# Shaping a minibinder for Cas2

The starting design is a 64-residue, three-helix minibinder that rests helices 1 and 3 against its target, the CRISPR-associated endoribonuclease Cas2 from Saccharopolyspora.

Target sequence: MRRHRYLVAYDIRDPRRLRLVAKKMEDFGDRTQYSVFLCDLTRADVADMTRALLTVIDSTIDRILIVDLGSGDSDSRFEFLGRRHGLPTTGHRVL

Starting design: MSEEDKEFDKFQKKLMDILSAYKQGKISSKEAKEELEKLLEEVKKSKYNFDMLPDIIKVLMKRV

Backbone model:
Amino acid sequence: MRRHRYLVAYDIRDPRRLRLVAKKMEDFGDRTQYSVFLCDLTRADVADMTRALLTVIDSTIDRILIVDLGSGDSDSRFEFLGRRHGLPTTGHRVL
Amino acid sequence: MSEEDKEFDKFQKKLMDILSAYKQGKISSKEAKEELEKLLEEVKKSKYNFDMLPDIIKVLMKRV
């Protein structure tokens, strides 16, 4: 299954939900900023992550943005971006 | 839809457009960084607190 890199950013309006979201995100990637995780995921993993996050967030006030950085070698992120012309403009999500 | 939500959606669309143009080869790394910097400043001027946006934009500036 092909893996892509994703940045997942969130704004969670309740401290208890924020803790739960951060904890769940540790199953999927590594924190790079206070509210941003870098994840290396298959499409099935993204579905699992989305499903897990939806069990916790309040979709009326919480925000999650998922940015698809594309597939590639962990050593050459910029090289990979240059090779993936035509990626969907919806390579990110707001939950 | 609240005014805050409309403003967030506006910034998200601008971010998506910059990233799409970069990945399609329509703009260079330098141009993408410049557009991301402009967007970051626009977000910082908002009366709403969208802390997640500056955070993700800064990460993206290092990756384009």
């Amino acid at each position: 299954m092909r893996r892509h890199r994703y940045l997942v950013a969130y704004d969670i309006r309740d401290p208890r939900r924020l803790r739960l979201v951060a904890k769940k995100m540790e199953d999927f990637g590594d924190r790079t900023q206070y509210s941003v995780f870098l994840c290396d995921l298959t499409r099935a993993d993204v579905a699992d992550m989305t499903r897990a996050l939806l069990t916790v967030i309040d979709s009326t006030i919480d925000r999650i943005l998922i940015v698809d950085l594309g597939s590639g070698d962990s050593d050459s992120r910029f090289e990979f971006l240059g090779r993936r012309h035509g990626l969907p403009t919806t390579g990110h999500r707001v939950l | 839809m609240s005014e805050e939500d409309k403003e967030f959606d506006k910034f998200q669309k601008k971010l998506m457009d910059i990233l799409s143009a970069y990945k399609q080869g329509k703009i260079s790394s330098k141009e993408a960084k410049e557009e991301l910097e402009k967007l970051l400043e626009e977000v910082k001027k908002s009366k709403y607190n969208f802390d997640m946006l500056p955070d993700i934009i800064k990460v993206l500036m290092k990756r384009v």

On binder helix 3, M52, I56, V59 and L60 cover a strand surface that includes the target's L7, A9 and L65. On helix 1, E4 and D5 form salt bridges with target R63, and F8 leans against it.

Nothing here is measured: the structures are computed, and each mutation's effect is inferred from how a model rates the interface. Mutations always refer to the binder, and each variant is compared with the working design, the best so far.

## The N-terminus and the two contact helices

Problem: What does Q12A+S20N+R63M do to the starting design?

Solution: It is predicted to strengthen binding and becomes the working design. On helix 3, M63 replaces an arginine that sat near target R5 and packs against target L7 and L69, plausibly relieving charge repulsion. On helix 1, A12 meets target F80 instead of L65, and N20 hydrogen bonds to the backbone of target S76. The whole pose shifts, so no mutation can take sole credit.

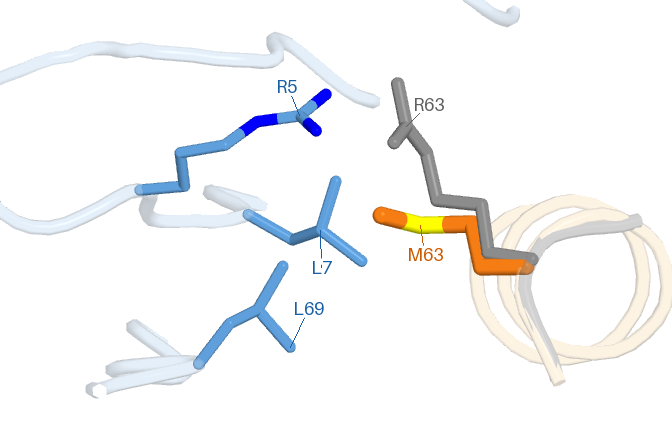
R63M near target R5, L7 and L69, with the old binder laid onto the new pose (old side chain gray, new orange, target blue). The close-ups each come from a single predicted structure, whose polar contacts are dashed; the text follows the consensus of the predictions, so the two can differ.

Problem: How does D5N+F50Y+L60M fare?

Solution: It underperforms badly in silico. D5 on helix 1 paired with target R63 and R83, whereas neutral N5 keeps only a hydrogen bond to target R63. The lost charge is a likely cost, since loop residue 50 remains peripheral and M60 still touches target L7.

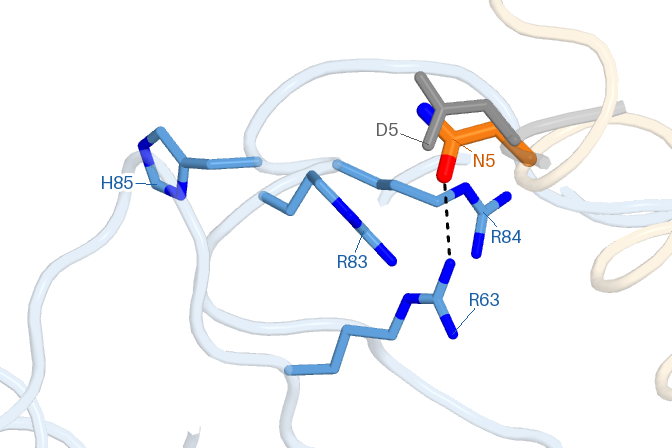
D5N beside target R63, R83 and H85.

Problem: What follows from S2G+F8Y+A12S?

Solution: A much weaker binder is expected. Near the N-terminus, G2 gives up a hydrogen bond to target R83. Both Y8 and S12 lose target F80, suggesting that added hydroxyls suit this hydrophobic spot poorly.

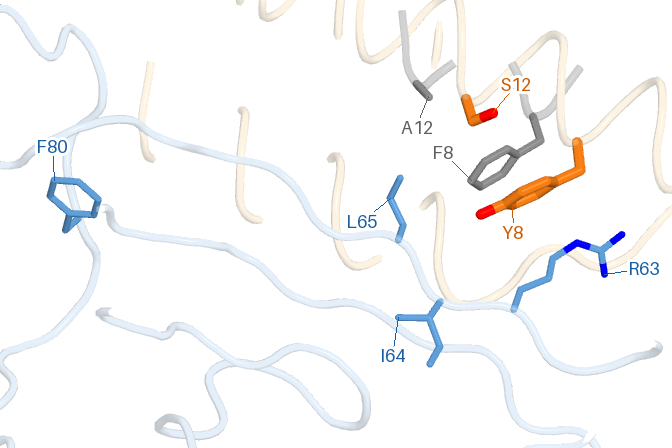
F8Y and A12S with target R63, L65 and F80.

Problem: What about F50N+D55H+V59R, in and just before helix 3?

Solution: The combination is predicted to be very harmful. H55 drops the aspartate's hydrogen bonds to target S35, R59 loses the valine's packing against target Q33 and V36, and N50 makes no lasting contact. A long, charged side chain probably fits poorly where compact valine sat.

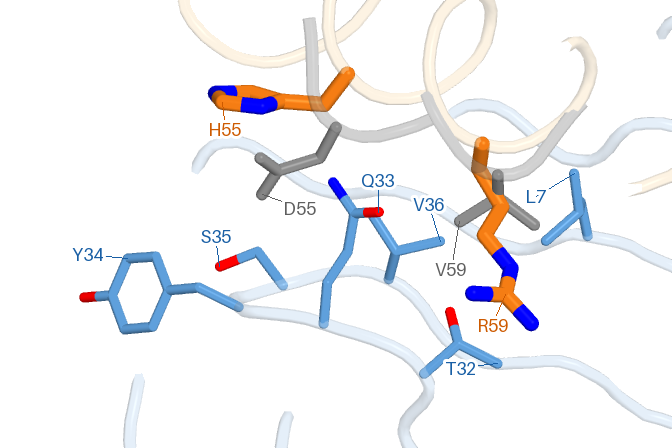
V59R and D55H near target L7, Q33, S35 and V36.

## Helix 1 around target F80

Problem: How does M1F+F8G+N20K compare?

Solution: It is predicted to weaken binding sharply. Glycine removes the ring that lay against target R63 and F80, and tends to destabilize helices. F1 leaves target H85, K20 loses the hydrogen bond to target S76, and the pose moves, breaking salt bridges from E4 and D5.

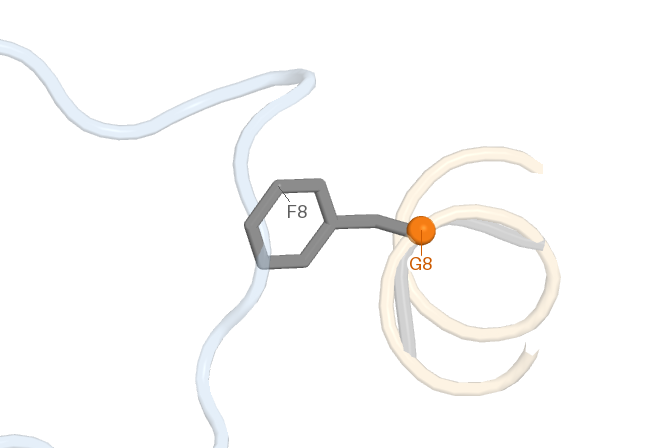
F8G, with the old binder laid onto the new pose and no target residue close enough to draw.

Problem: What is the effect of D9Y+L36F+D51G?

Solution: It is predicted to be harmless but no real gain, so the working design stays. Y9 trades target L87 for F78, F80 and T90, while G51 removes a negative charge near target D11. F36, on helix 2, stays off the interface. Losing the salt bridge from E4 to target R13 may offset any benefit.

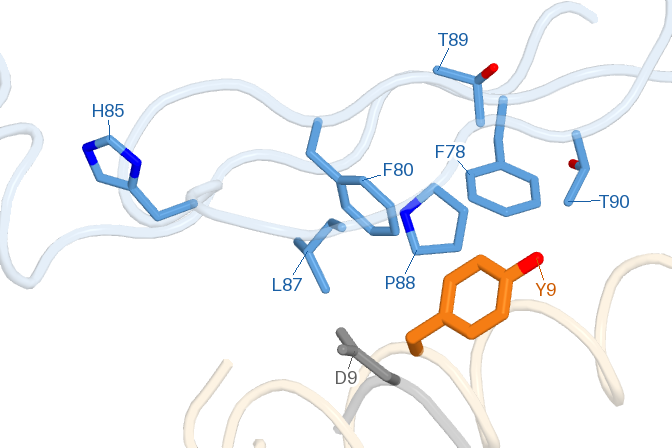
D9Y among target F78, F80, L87 and T90.

Problem: And S2E+D9Y+M52Y?

Solution: This variant underperforms by a wide margin in silico. Y52 loses methionine's contacts with target Y10 and D11, and E2 gives up the hydrogen bond to target R83. Y9 now bonds to the backbone of target G86. Since the previous variant tolerates D9Y, suspicion falls on the other two mutations.

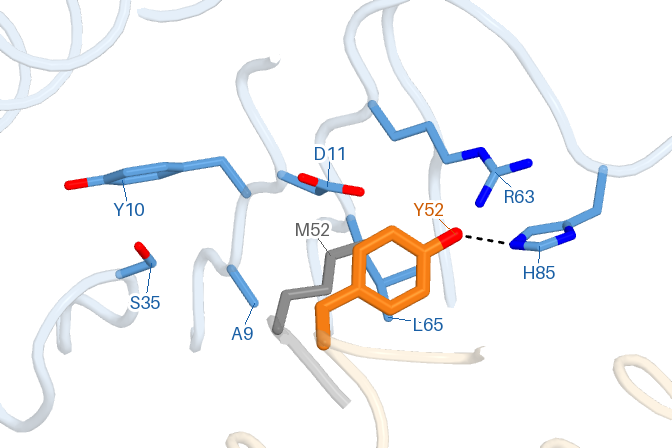
M52Y against target A9, Y10, D11, R63 and L65.

Problem: Where does D9Y+L15I+M16K land?

Solution: It is expected to be a stronger binder, and all three mutations carry forward. Y9 packs against target F80 and R84, and I15 keeps leucine's contact with target F78. K16 also retains that contact and adds a hydrogen bond to the backbone of target L95. Given its mixed showing, D9Y may depend on its partners.

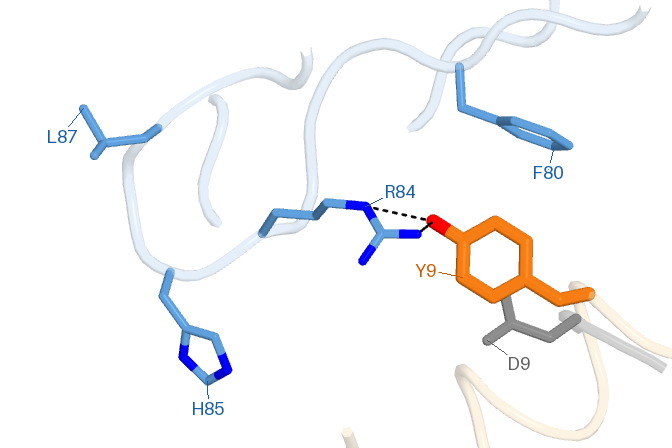
D9Y near target F80, R84 and L87.

Problem: What happens when F8Y+Y9F swaps two neighboring rings?

Solution: Predicted binding becomes much weaker. Y8 keeps target F80 but loses R63, while F9 retains tyrosine's contacts and adds target L95. Farther away, D55 loses its bond to the backbone of target S35. These modest changes do not fully explain so large a drop.

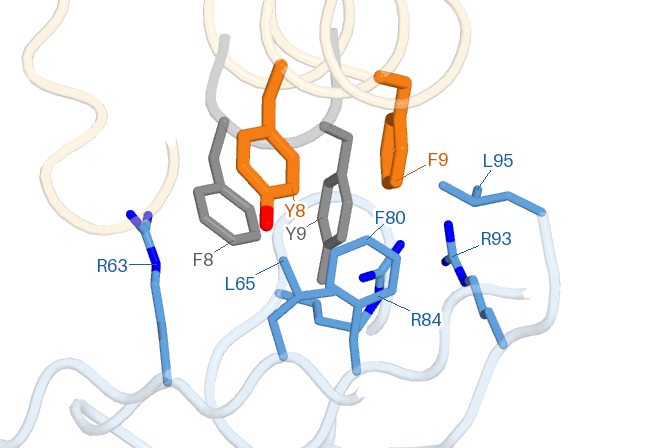
Y9F and F8Y with target R63, F80, R84 and L95.

Problem: How does D5E+F8W+K62R perform?

Solution: Though chemically conservative, it is predicted to be very harmful. E5 touches target H85 but loses both of aspartate's salt bridges, so reach may matter as well as charge. The larger W8 exchanges target R63 for L65. On helix 3, residue 62 only grazes target Q33 either way.

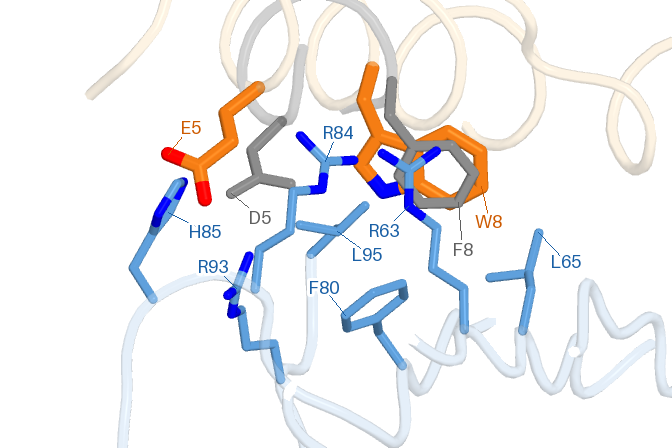
D5E and F8W near target R63, L65, F80 and H85.

## The target's strands and the loop at D75

Problem: What does Q24R+I56L do?

Solution: It outperforms the working design in silico and replaces it. On helix 1, R24 turns a hydrogen bond with target D75 into a salt bridge, a natural match for an acidic loop. On helix 3, L56 keeps target L7 and trades A9 and L65 for V67. Either mutation could be responsible.

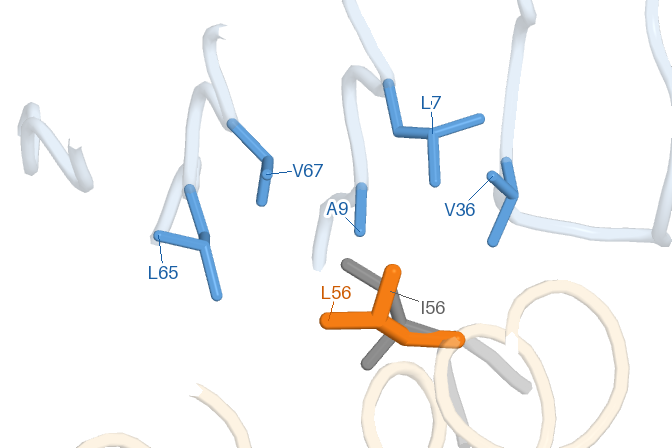
I56L among target L7, A9, L65 and V67.

Problem: What comes of L19M+M52Y+V59I?

Solution: The result is expected to be a far weaker binder. Y52 loses target I64 and the backbone hydrogen bond that M52 made to target D11. M19, on helix 1, slips away from target S76, and I59 exchanges target V36 for T32. A rigid ring may fit position 52 less well than flexible methionine.

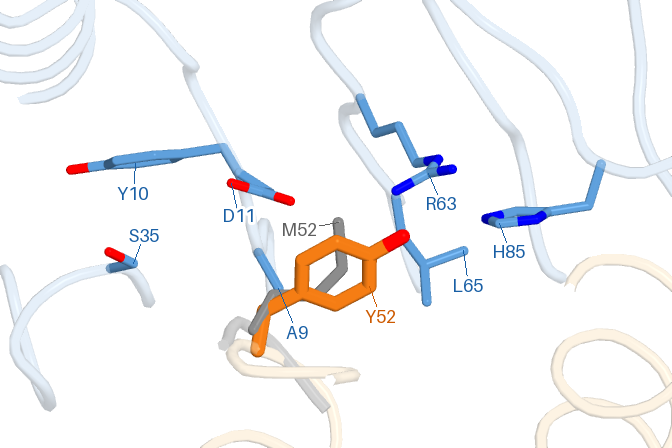
M52Y beside target A9, Y10, D11 and L65.

Problem: How about Y9D+I15L+M52I?

Solution: This set is predicted to weaken binding greatly. D9 leaves target F80 for a salt bridge with target R84, and L15 stays on target F78. I52 loses target D11 and R63, hinting that position 52 needs methionine's unbranched shape as well as its hydrophobicity.

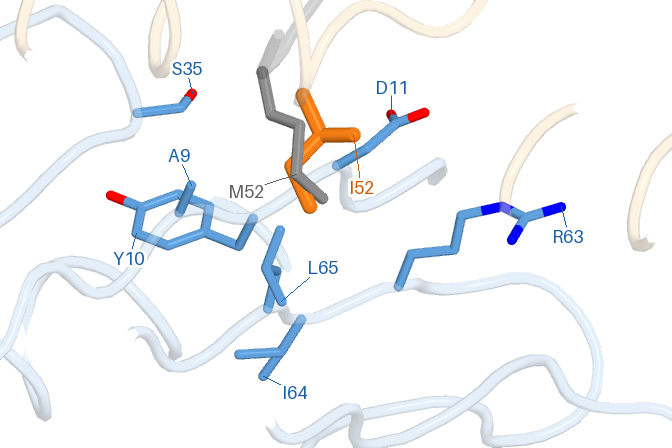
M52I with target A9, D11, R63 and L65.

Problem: What does M52Y+M63W do on helix 3?

Solution: It underperforms severely in silico. Y52 loses target I64, L65 and the backbone bond to target D11, while W63 keeps target L69 but loses L7. Both rings cover fewer residues than the methionines did, probably because they cannot bend to follow the surface.

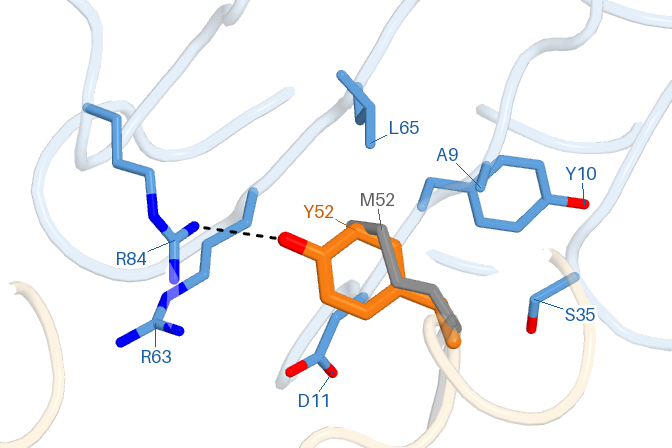
M52Y near target A9, D11, R63 and L65.

## Along the face of helix 1

Problem: What is the outcome of E4Y+A12F?

Solution: Binding is predicted to weaken substantially. Y4 replaces salt bridges to target R13 and R63 with a hydrogen bond to the former. F12 adds target L65, F78 and V94, but I15, L19 and N20 all lose contacts, as though the ring props the helix away.

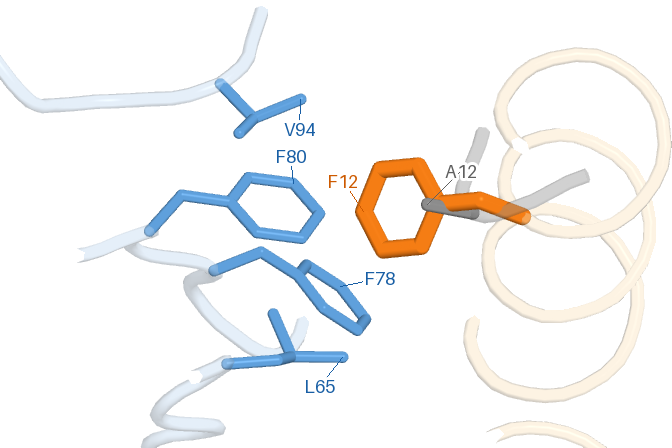
A12F among target L65, F78, F80 and V94.

Problem: How does E4A+F8Y+L60F turn out?

Solution: It is predicted to be harmful, though less so than the previous variant. A4 forfeits both salt bridges, a plausible cause. Here Y8 keeps target R63 and F80, and F60 on helix 3 extends from target L7 to V67 and L69, which may soften the loss.

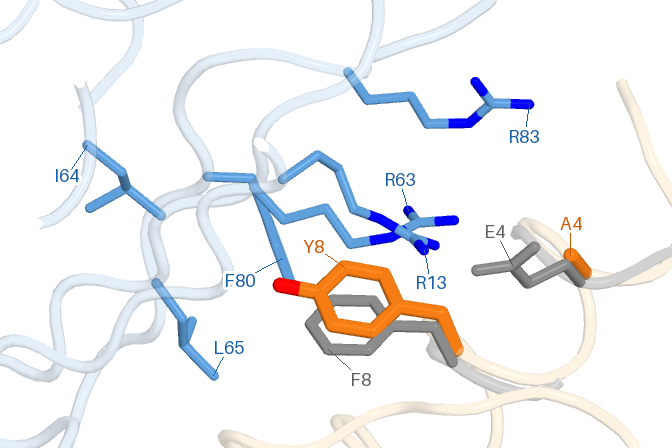
F8Y and E4A near target R13, R63 and F80.

Problem: What do we get from F8I+A12L+L19V?

Solution: The model expects a much weaker binder. I8 trades target F80 for H85, and the shorter V19 scarcely reaches target S76. L12 adds target F78 and L95, yet N20 and K23 lose contacts with target S76. Again, bulk at position 12 may disturb the rest of the helix.

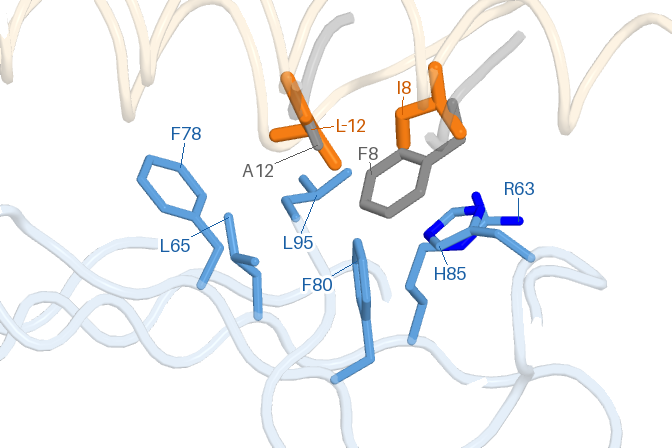
A12L and F8I with target F78, F80, H85 and L95.

Problem: What is the effect of I15D+L19K?

Solution: The pair is predicted to be strongly harmful. D15 still touches target F78, but placing a carboxylate against a nonpolar ring is probably costly. K19 only brushes target L69 and S76, and K23 loses its hydrogen bond to the latter.

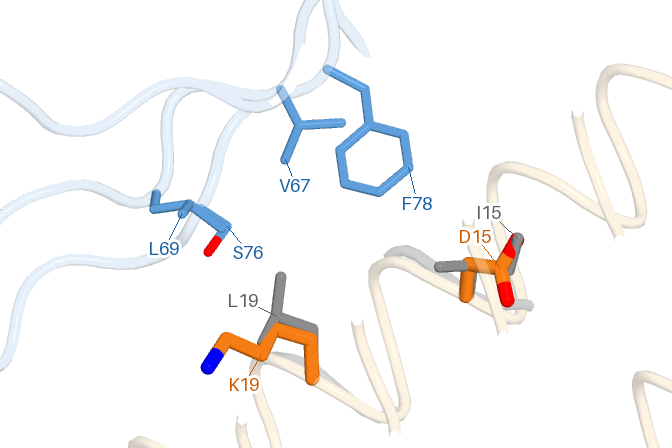
L19K and I15D near target L69, S76 and F78.

## What Cas2 wants from a binder

The best design carries D9Y+Q12A+L15I+M16K+S20N+Q24R+I56L+R63M. It far outperforms the start in silico, and its interface is modelled with confidence.

Final design: MSEEDKEFYKFAKKIKDILNAYKRGKISSKEAKEELEKLLEEVKKSKYNFDMLPDLIKVLMKMV

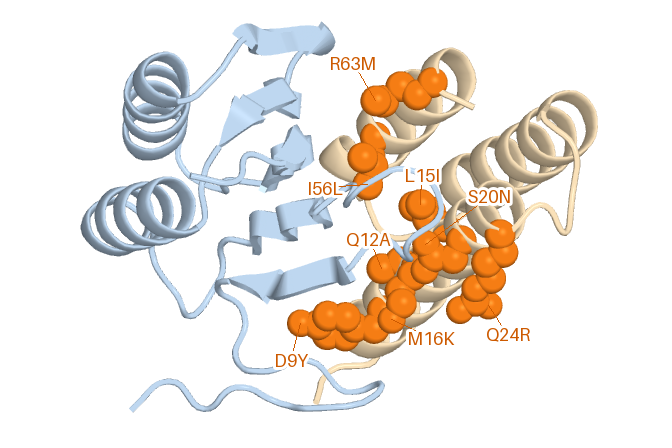
The final complex, with the target pale blue, the binder pale orange and side chains changed from the start as orange spheres.

Because mutations come in groups, each position's preference is an inference. On helix 3, the predictions favor aliphatic side chains over the target's strands: M52 between target A9, D11 and L65, and L56, V59, L60 and M63 around target L7. Binder D55 supplies hydrogen bonds to target S35.

On helix 1, they favor acidic E4 and D5 facing target R13, R63 and R83, followed by aromatic F8 and Y9 and a small A12 around target F80. I15 and the long chain of K16 cover target F78, and L19 rests on target S76. N20, K23 and R24 offer hydrogen bonds and positive charge to the target loop from S74 to S76.

The predictions argue against replacing F8 or M52, enlarging A12, neutralizing E4 or D5, or putting charge at binder positions 15, 19 and 59. They favor side chains that let both helices stay seated over bulky ones that gain a few local contacts.